Notes on a two-helix minibinder for a SET domain lysine methyltransferase

The target in these notes is a SET domain-containing protein-lysine N-methyltransferase from an unclassified Mesorhizobium, a member of a family that transfers methyl groups to lysine side chains. The site on it poses a mixed chemical problem. Greasy strand residues sit beside a loop carrying an acidic side chain, and exposed backbone groups nearby can still form hydrogen bonds. A binder must therefore bury nonpolar surface and satisfy polar groups within a small area. The binder is a 63-residue minibinder. Every structure and every outcome below was computed by a structure prediction model, and none has been checked at the bench.

Target sequence: MVDKMFDRSHAVYVKNVPKKGRGLFSNVTFKVGDVIERAPTWGFDDEAAKLLDRTGLLEYYFVRSDSKINSLTGYVVFGFMSIVNHSSNPNALTVWTDEPSGAWASIVAIKDIEVDEEITQRYLNIAAYPKSIKFVDEVQR
Starting binder sequence: MRFFKSRRPDTDRFPSDGDPDDEFDSLYQQIRAQFAEMDPDNALSDEEMYAMAERAYERLRRR

This is the structural model for those sequences.
């Protein structure tokens, strides 16, 4: 009997990244245009955002830049992609689709991604992050 | 991953009817908008962004 301590059934995995906390990494190869993950979301309005901004969720929730229809202030994305770190030279980006079930977020490869490569994205409004957030300081230094 | 708030939409809007051409165009425009915010070293041609959008759209649509 094989003792299975690790399940590689997912295309991505999480591990610690020095100075950034956790990061998202690939278990497979991706080509430009591949959808790495598609995840359901929970959207919230300005009142909820004011409360959530006082919690750790400030560092994890998403804001849509495509405010064509039914856009809310922010979205909790229920997927691995919420762990993706920022890079000024990212290999992925997030796109949004709307269905009767709600808003969905998908992270798409914009470069070829190798096994064990960290998946990164450019954060919206990175320049507006408070200086107390560590990666803002690293960007300046 | 972290996204901070950006400018909020502040108007009532009706949802689109889900026309496939509108869905693809939305995806393509999202990709273009994000590349426009990236460092110029990450720039792609319109043809490259369109091809990326086509590949992503095929993976996202349902039957």
């Amino acid at each position: 009997m094989v003792d299975k301590m690790f399940d590689r059934s997912h295309a991505v995995y999480v591990k610690n990244v020095p100075k950034k906390g956790r990061g998202l990494f690939s278990n497979v190869t991706f080509k430009v245009g591949d959808v790495i993950e598609r995840a359901p979301t929970w959207g919230f309005d300005d009142e909820a955002a004011k409360l959530l901004d006082r919690t750790g969720l400030l560092e994890y929730y998403f804001v849509r830049s495509d405010s064509k229809i039914n856009s809310l202030t922010g979205y909790v994305v229920f997927g691995f992609m919420s762990i993706v770190n920022h890079s000024s030279n990212p290999n992925a980006l997030t796109v949004w689709t709307d269905e009767p079930s709600g808003a969905w977020a998908s992270i798409v490869a914009i470069k070829d991604i190798e096994v064990d490569e960290e998946i990164t994205q450019r954060y919206l409004n990175i320049a507006a992050y408070p200086k107390s957030i560590k990666f803002v300081d690293e960007v300046q230094r | 991953m972290r996204f901070f708030k950006s400018r909020r939409p502040d108007t009532d809007r009706f949802p689109s009817d889900g026309d496939p051409d509108d869905e693809f165009d939305s995806l393509y425009q999202q990709i273009r908008a994000q590349f426009a915010e990236m460092d110029p070293d990450n720039a792609l041609s319109d043809e490259e962004m369109y091809a990326m959008a086509e590949r992503a759209y095929e993976r996202l649509r349902r039957r």

On the target, the nonpolar part of the site included Val32, Val35, Leu93, Val95, Val108 and Ile110, and the acidic residue facing the binder's second helix was Asp34. The starting binder placed Leu27, Gln30, Gln34 and Phe35 of its first helix, and Met52, Arg55, Ala56, Arg59 and Leu60 of its second, against this surface. Its N-terminal loop lay near a separate patch around the target's Phe62 and Tyr123. Each design below changed the parent, meaning the best design so far.

The first design carried R8L, a substitution in the binder's N-terminal loop. It was R8L that was being evaluated, and the resulting binder was predicted to be about as tight a binder of the target as the parent, which stayed in place. Arg8 had only grazed the target's Thr73, and Leu8 made no lasting contact. Exchanging a charged side chain for a greasy one probably mattered little because so little rested on it.

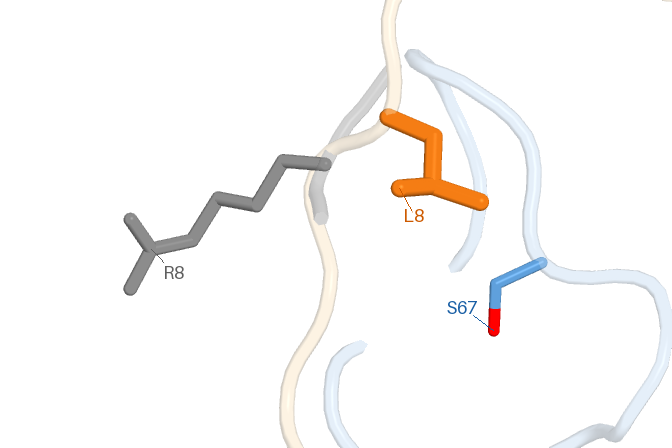
Close-up of R8L, with the old side chain in gray, the new one in orange and the target's Ser67 in blue. Here and below, any dashes link polar atoms that lie close in one sampled model; the text counts only contacts that most of the models share.

The next design carried M52R, in the middle of the binder's second helix. With M52R engineered into the binder, the target was predicted to find it a far looser partner, and the parent was kept. Met52 had rested against the target's Val32 and Ile110, both nonpolar. With Arg52 the model could not settle on a placement for the binder, so there were no new contacts to read. A likely reason is that a positive charge is costly to bury against greasy side chains.

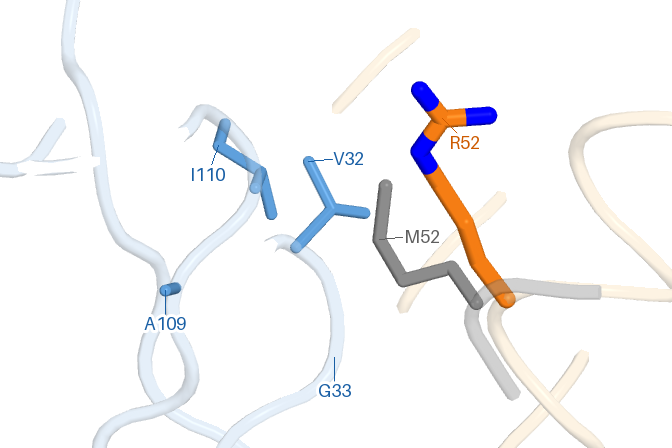
Close-up of M52R near the target's Val32, Gly33, Ala109 and Ile110.

Then came K5T, again in the N-terminal loop. This substitution was predicted to have a roughly neutral influence on binding to the target, and the parent did not change. Lys5 had lightly touched the target's Val63 and Asn125. Thr5 hydrogen-bonded to Asn125 and lay against it, while the pose shifted and the backbone of the binder's Met1 gained a hydrogen bond to the target's Tyr123. The contacts do not explain why these apparent gains brought no predicted benefit.

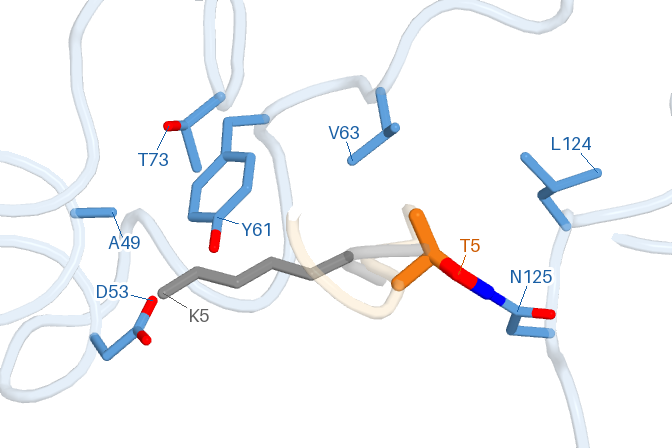
Close-up of K5T, with the target's Tyr61, Val63, Leu124 and Asn125 among the residues drawn.

The following design carried F35P, in the binder's first helix. It was F35P that was being evaluated, and the resulting binder was predicted to be a far looser binder than the parent, which was retained. Phe35 had covered the target's Leu93 and Ile110. No reliable placement emerged with Pro35. Proline is a poor fit within a helix and also removes the aromatic ring, so the loss may reflect damage to the helix, to the contact, or to both.

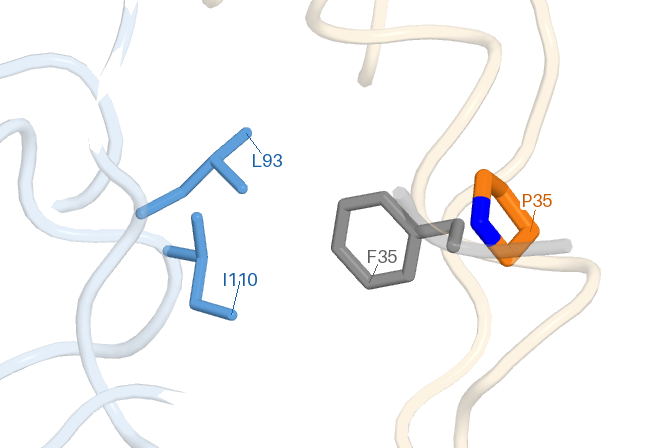
Close-up of F35P near the target's Leu93 and Ile110.

R59Q came next, toward the end of the second helix. With R59Q engineered into the binder, the target was predicted to find it a tighter partner, and the substitution was carried forward into a new parent. Arg59 had formed a salt bridge with the target's Asp34 and rested on Val35. Gln59 gave up the charge pairing but hydrogen-bonded to Asp34, and its side chain also reached the backbone of Val35. Elsewhere, the binder's Phe3 gained contact with the target's Val63. One plausible reading is that a neutral polar side chain serving two partners suited this spot better than a single charge pairing.

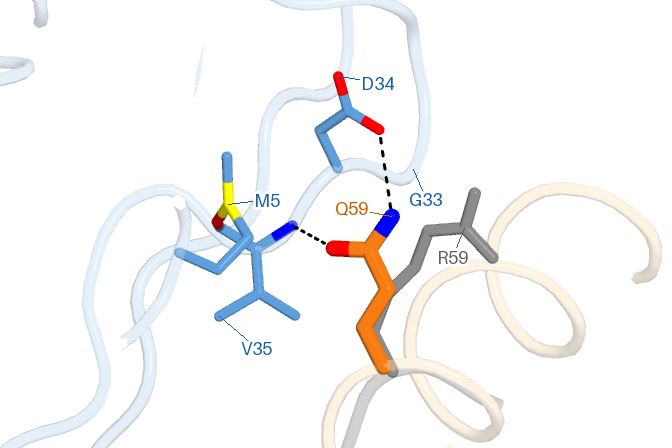
Close-up of R59Q, with the target's Met5, Gly33, Asp34 and Val35.

On this new parent, F3H was made in the N-terminal loop. The substitution was predicted to have a roughly neutral influence on binding to the target, so Phe3 stayed. Phe3 had lain against the target's Phe62, Val63, Tyr123 and Leu124. His3 left that patch for Tyr129, touching it and hydrogen-bonding to it through the binder's own backbone. A greasy cluster was thus exchanged for a smaller, partly polar contact at no clear predicted cost, which suggests that the cluster had contributed little.

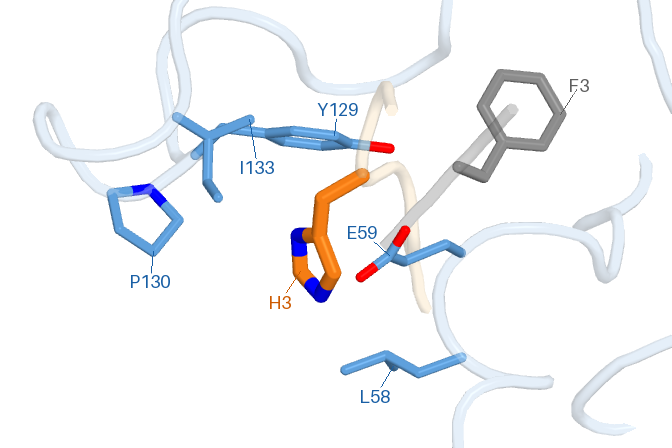
Close-up of F3H, with the target's Leu58, Glu59, Tyr129, Pro130 and Ile133.

The neighboring residue was changed next, with F4Q. It was F4Q that was being evaluated, and the resulting binder was predicted to be about as tight as the parent, so Phe4 stayed too. Phe4 had rested on the target's Tyr129, whereas Gln4 lay against Phe62. The pose shifted, and the binder's Phe3 lost its contacts with the target's Val63 and Leu124. Losing an aromatic side chain here made little predicted difference, in keeping with a loosely held loop.

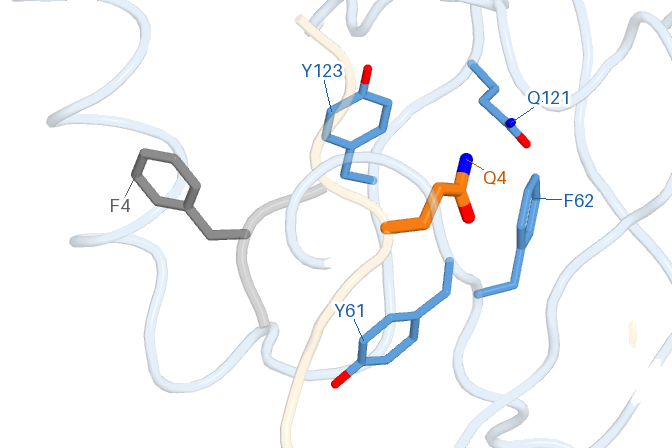
Close-up of F4Q, with the target's Tyr61, Phe62, Gln121 and Tyr123.

The next design combined F3H, F4Q, D41K and M52I, the third lying in the loop between the helices and the fourth in the second helix. With these four engineered into the binder, the target was predicted to find it a tighter partner, and all four were carried forward. His3 and Gln4 made no lasting contact with the target, and Lys41 only grazed Asn89. Ile52 kept the contacts Met52 had made with Val32 and Ile110 and added Gly33, while the binder's Ile31 gained contact with Leu93. F3H and F4Q had each been roughly neutral alone, so D41K, M52I or the combination may be responsible; the design cannot say which. What it does show is that a branched, nonpolar side chain was compatible with position 52.

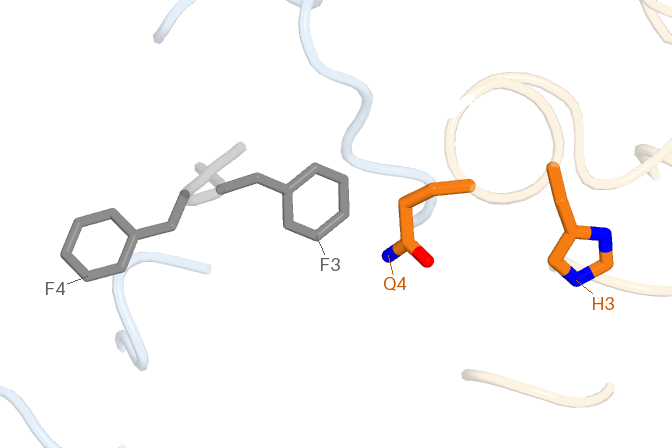
Close-up of F3H and F4Q, with no target residue close enough to be drawn.

R2K followed, a swap of one positive side chain for another in the N-terminal loop. The substitution was predicted to have a roughly neutral influence on binding to the target, and the parent kept Arg2. Neither Arg2 nor Lys2 held a lasting contact. The pose shifted, and the binder's Ser6 came to rest on the target's Leu124. With the charge conserved and no contact at stake, little change was to be expected.

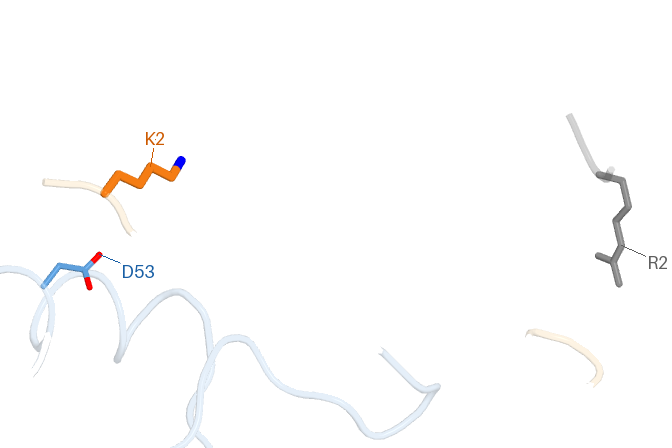
Close-up of R2K, with the target's Asp53.

L60I came next, near the end of the second helix. It was L60I that was being evaluated, and the resulting binder was predicted to be about as tight as the parent, which kept Leu60. Leu60 had covered the target's Val35 and Arg38; Ile60 covered both and also touched Ser106. In the shifted pose, the binder's N-terminal loop gained contacts too: the backbone of Met1 hydrogen-bonded to the target's Glu59, His3 also touched Glu59, and Arg2 lay on Phe135. The two side chains are similar in size and greasiness, which may be why the swap was tolerated.

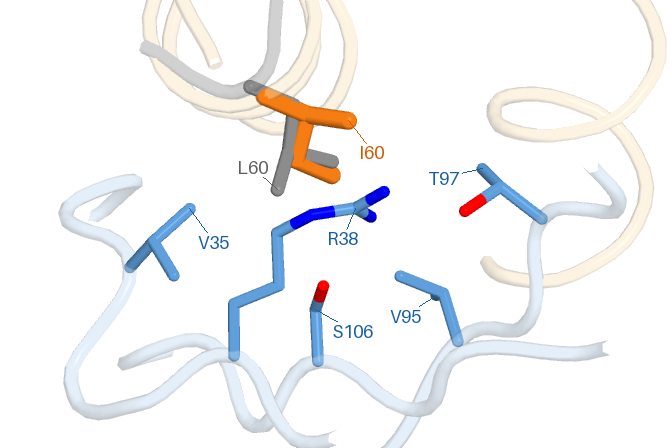
Close-up of L60I, with the target's Val35, Arg38, Val95, Thr97 and Ser106.

The next design made four substitutions at once: Q30L and E37I in the first helix, Q59M and L60M in the second. With all four engineered into the binder, the target was predicted to find it a far looser partner, and the parent was kept. Gln30 had lain against the target's Asp66, Val95 and Trp96 and hydrogen-bonded to the backbone of Trp96. Gln59 had bonded to Asp34 and to the backbone of Val35, Leu60 had covered Val35 and Arg38, and Glu37 had only grazed Arg122. The model found no dependable placement for the variant. Replacing both glutamines with greasy side chains removed their hydrogen bonds, a likely contributor, though no single substitution can be blamed.

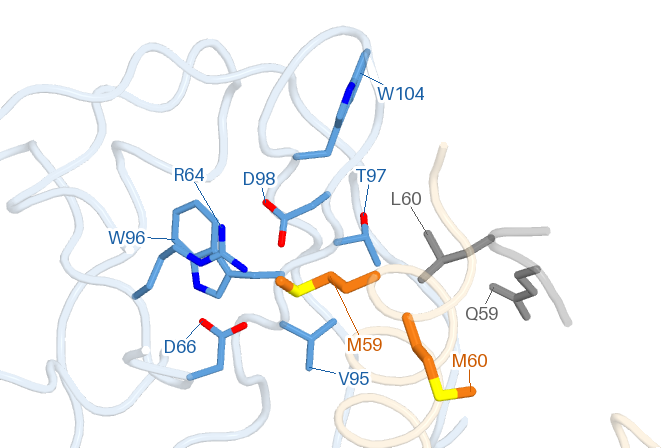
Close-up of Q59M and L60M, with the target's Asp66, Val95, Trp96 and Thr97 among the residues drawn.

Position 35 was then revisited with F35L. The substitution was predicted to disfavor binding to the target, plainly though not drastically, and Phe35 was kept. Leu35 touched the same two target residues as Phe35, Leu93 and Ile110. The pose shifted, the binder's Ile31 gained contact with Val95, and its Asn42 lost a hydrogen bond to the backbone of Ser88. Leucine is smaller than phenylalanine and has no ring, so it probably filled the space less well even while touching the same neighbors.

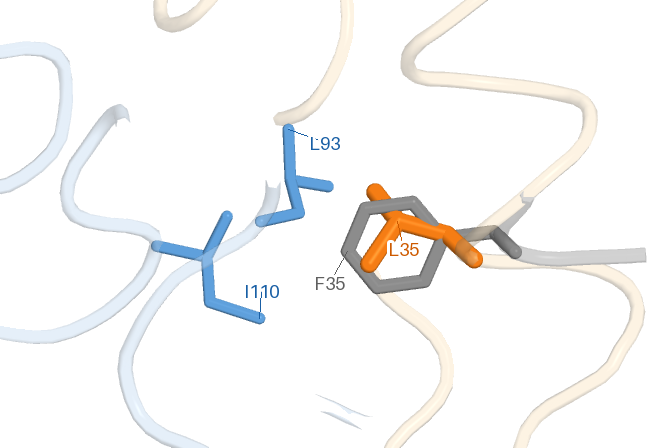
Close-up of F35L near the target's Leu93 and Ile110.

Another fourfold design carried L27T in the first helix and I52L, A56V and Q59S in the second. It was this set that was being evaluated, and the resulting binder was predicted to be far looser than the parent, which stayed. Thr27 only grazed the target's Val95, where Leu27 had been well seated. Leu52 kept Ile110 but lost Val32 and Gly33. Val56 still touched Gly33 and Val108, without the backbone hydrogen bond Ala56 had made to Gly33. Ser59 bonded to the backbone of Gly33 but no longer to Asp34, and the binder's Arg55 lost its salt bridge with Asp34. The short serine side chain may have been unable to replace glutamine, but the four effects cannot be separated.

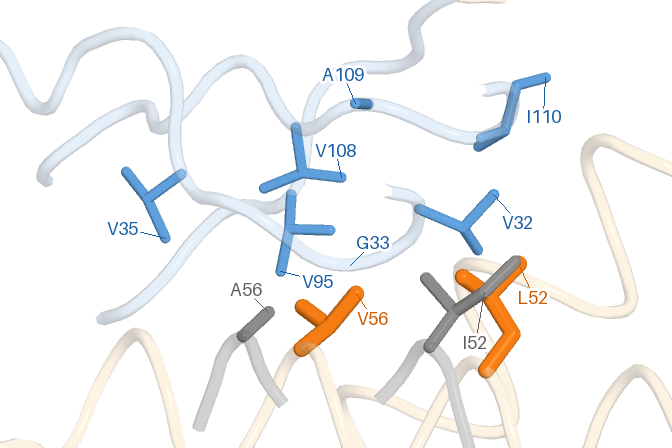
Close-up of I52L and A56V, with the target's Val32, Gly33, Val108 and Ile110 among the residues drawn.

The next design combined Q30Y and Q34K in the first helix with Q59H and L60S in the second. With these engineered into the binder, the target was predicted to find it a far looser partner, and the parent stood. In that parent, Gln34 had hydrogen-bonded to the target's Ser65 and to the backbone of Thr94 while resting on Leu93. Gln30 and Gln59 had made the polar contacts already described, and Leu60 had covered Val35 and Arg38. No trustworthy placement appeared for the variant. Serine at position 60 is small and polar, which suits a greasy contact poorly, but the design does not isolate that cost from the others.

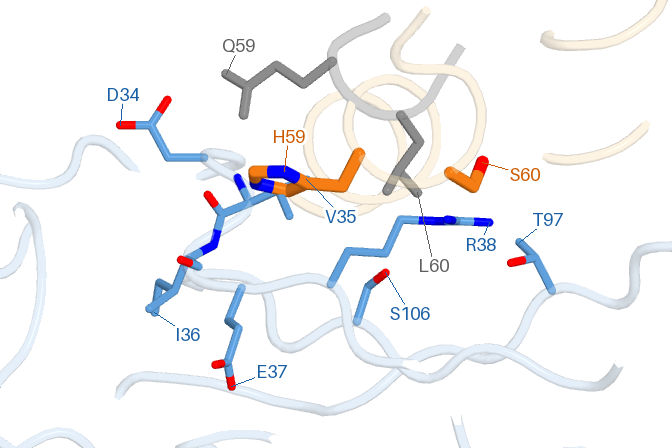
Close-up of Q59H and L60S, with the target's Asp34, Val35, Arg38 and Ser106 among the residues drawn.

Then Q30F, Q34W and F35Y in the first helix were joined by N42G in the loop after it. Together these substitutions were predicted to disfavor binding to the target strongly, and none was kept. The parent's Gln30 and Gln34 had combined side-chain hydrogen bonds with nonpolar contact, Phe35 had covered Leu93 and Ile110, and Asn42 had bonded to the backbone of Ser88. The model again gave no firm placement. Large aromatic rings cannot reproduce the glutamines' hydrogen bonding, and glycine has no side chain to replace asparagine's, so several losses may have added up.

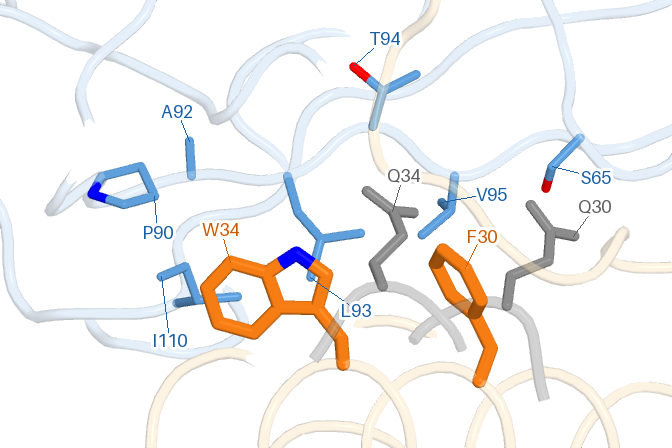
Close-up of Q30F and Q34W, with the target's Ser65, Leu93, Thr94 and Val95 among the residues drawn.

S6V returned to the N-terminal loop. It was S6V that was being evaluated, and the resulting binder was predicted to be about as tight as the parent, so Ser6 remained. Ser6 had no lasting contact; Val6 rested on the target's Leu124, and in the shifted pose the binder's Arg8 touched Val63. A greasy side chain found a greasy neighbor, yet the contacts do not show why this brought no predicted gain.

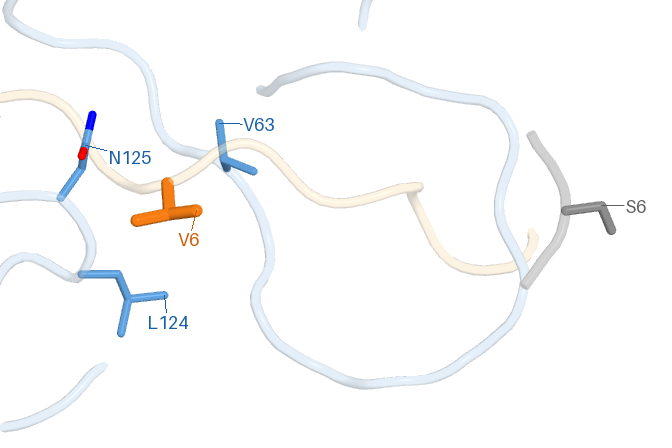
Close-up of S6V, with the target's Val63, Leu124 and Asn125.

That was the last design, so the best overall was the parent carrying F3H, F4Q, D41K, M52I and R59Q. It was predicted to bind more tightly than the starting binder.

Final binder sequence: MRHQKSRRPDTDRFPSDGDPDDEFDSLYQQIRAQFAEMDPKNALSDEEMYAIAERAYEQLRRR

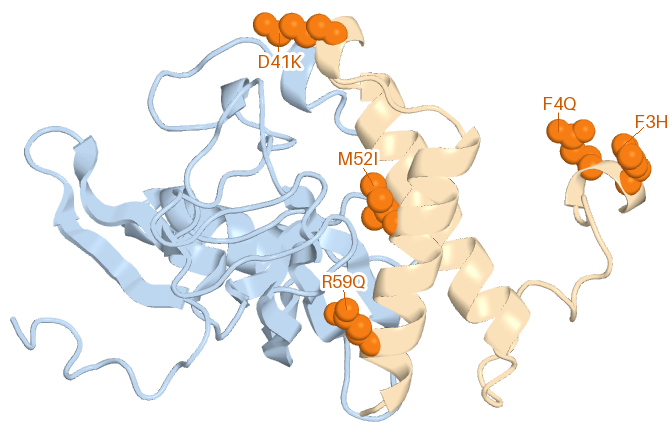
The whole final complex, with the target in pale blue, the binder in pale orange and the side chains that differ from the start as orange spheres.

What does this target want from a binder? The predictions favor two helices that each mix greasy and polar contacts. In the first, position 35 is the clearest case: phenylalanine was preferred over leucine and proline, each tested alone, against Leu93 and Ile110. Leu27 covers Val95. Gln30 and Gln34 pair nonpolar contact with hydrogen bonds to the target's backbone, and every design that replaced either one was predicted to be far looser, though always alongside other changes.

In the second helix, position 52 calls for a nonpolar side chain facing Val32 and Ile110. Isoleucine sat well there, while arginine alone was predicted to be ruinous. Position 59 favors glutamine, which reaches both Asp34 and the backbone of Val35; methionine, serine and histidine appeared only in failed combinations, so the evidence against them is suggestive. Position 60 accepts leucine or isoleucine. Arg55 supplies the charge partner for Asp34, and Ala56 fits closely against Gly33 and Val108, but neither was tested alone. In the loop between the helices, Asn42 bonds to the backbone of Ser88, again without an isolated test.

The N-terminal loop is different. Single substitutions at positions 2, 3, 4, 5, 6 and 8 were all predicted to change little, even when they created new contacts, so it looks like a poor place to seek affinity. What the predictions advise against is burying a charge beside Val32 and Ile110, shrinking or bending the helix at Phe35, and exchanging the glutamines that face the target's backbone for purely greasy side chains.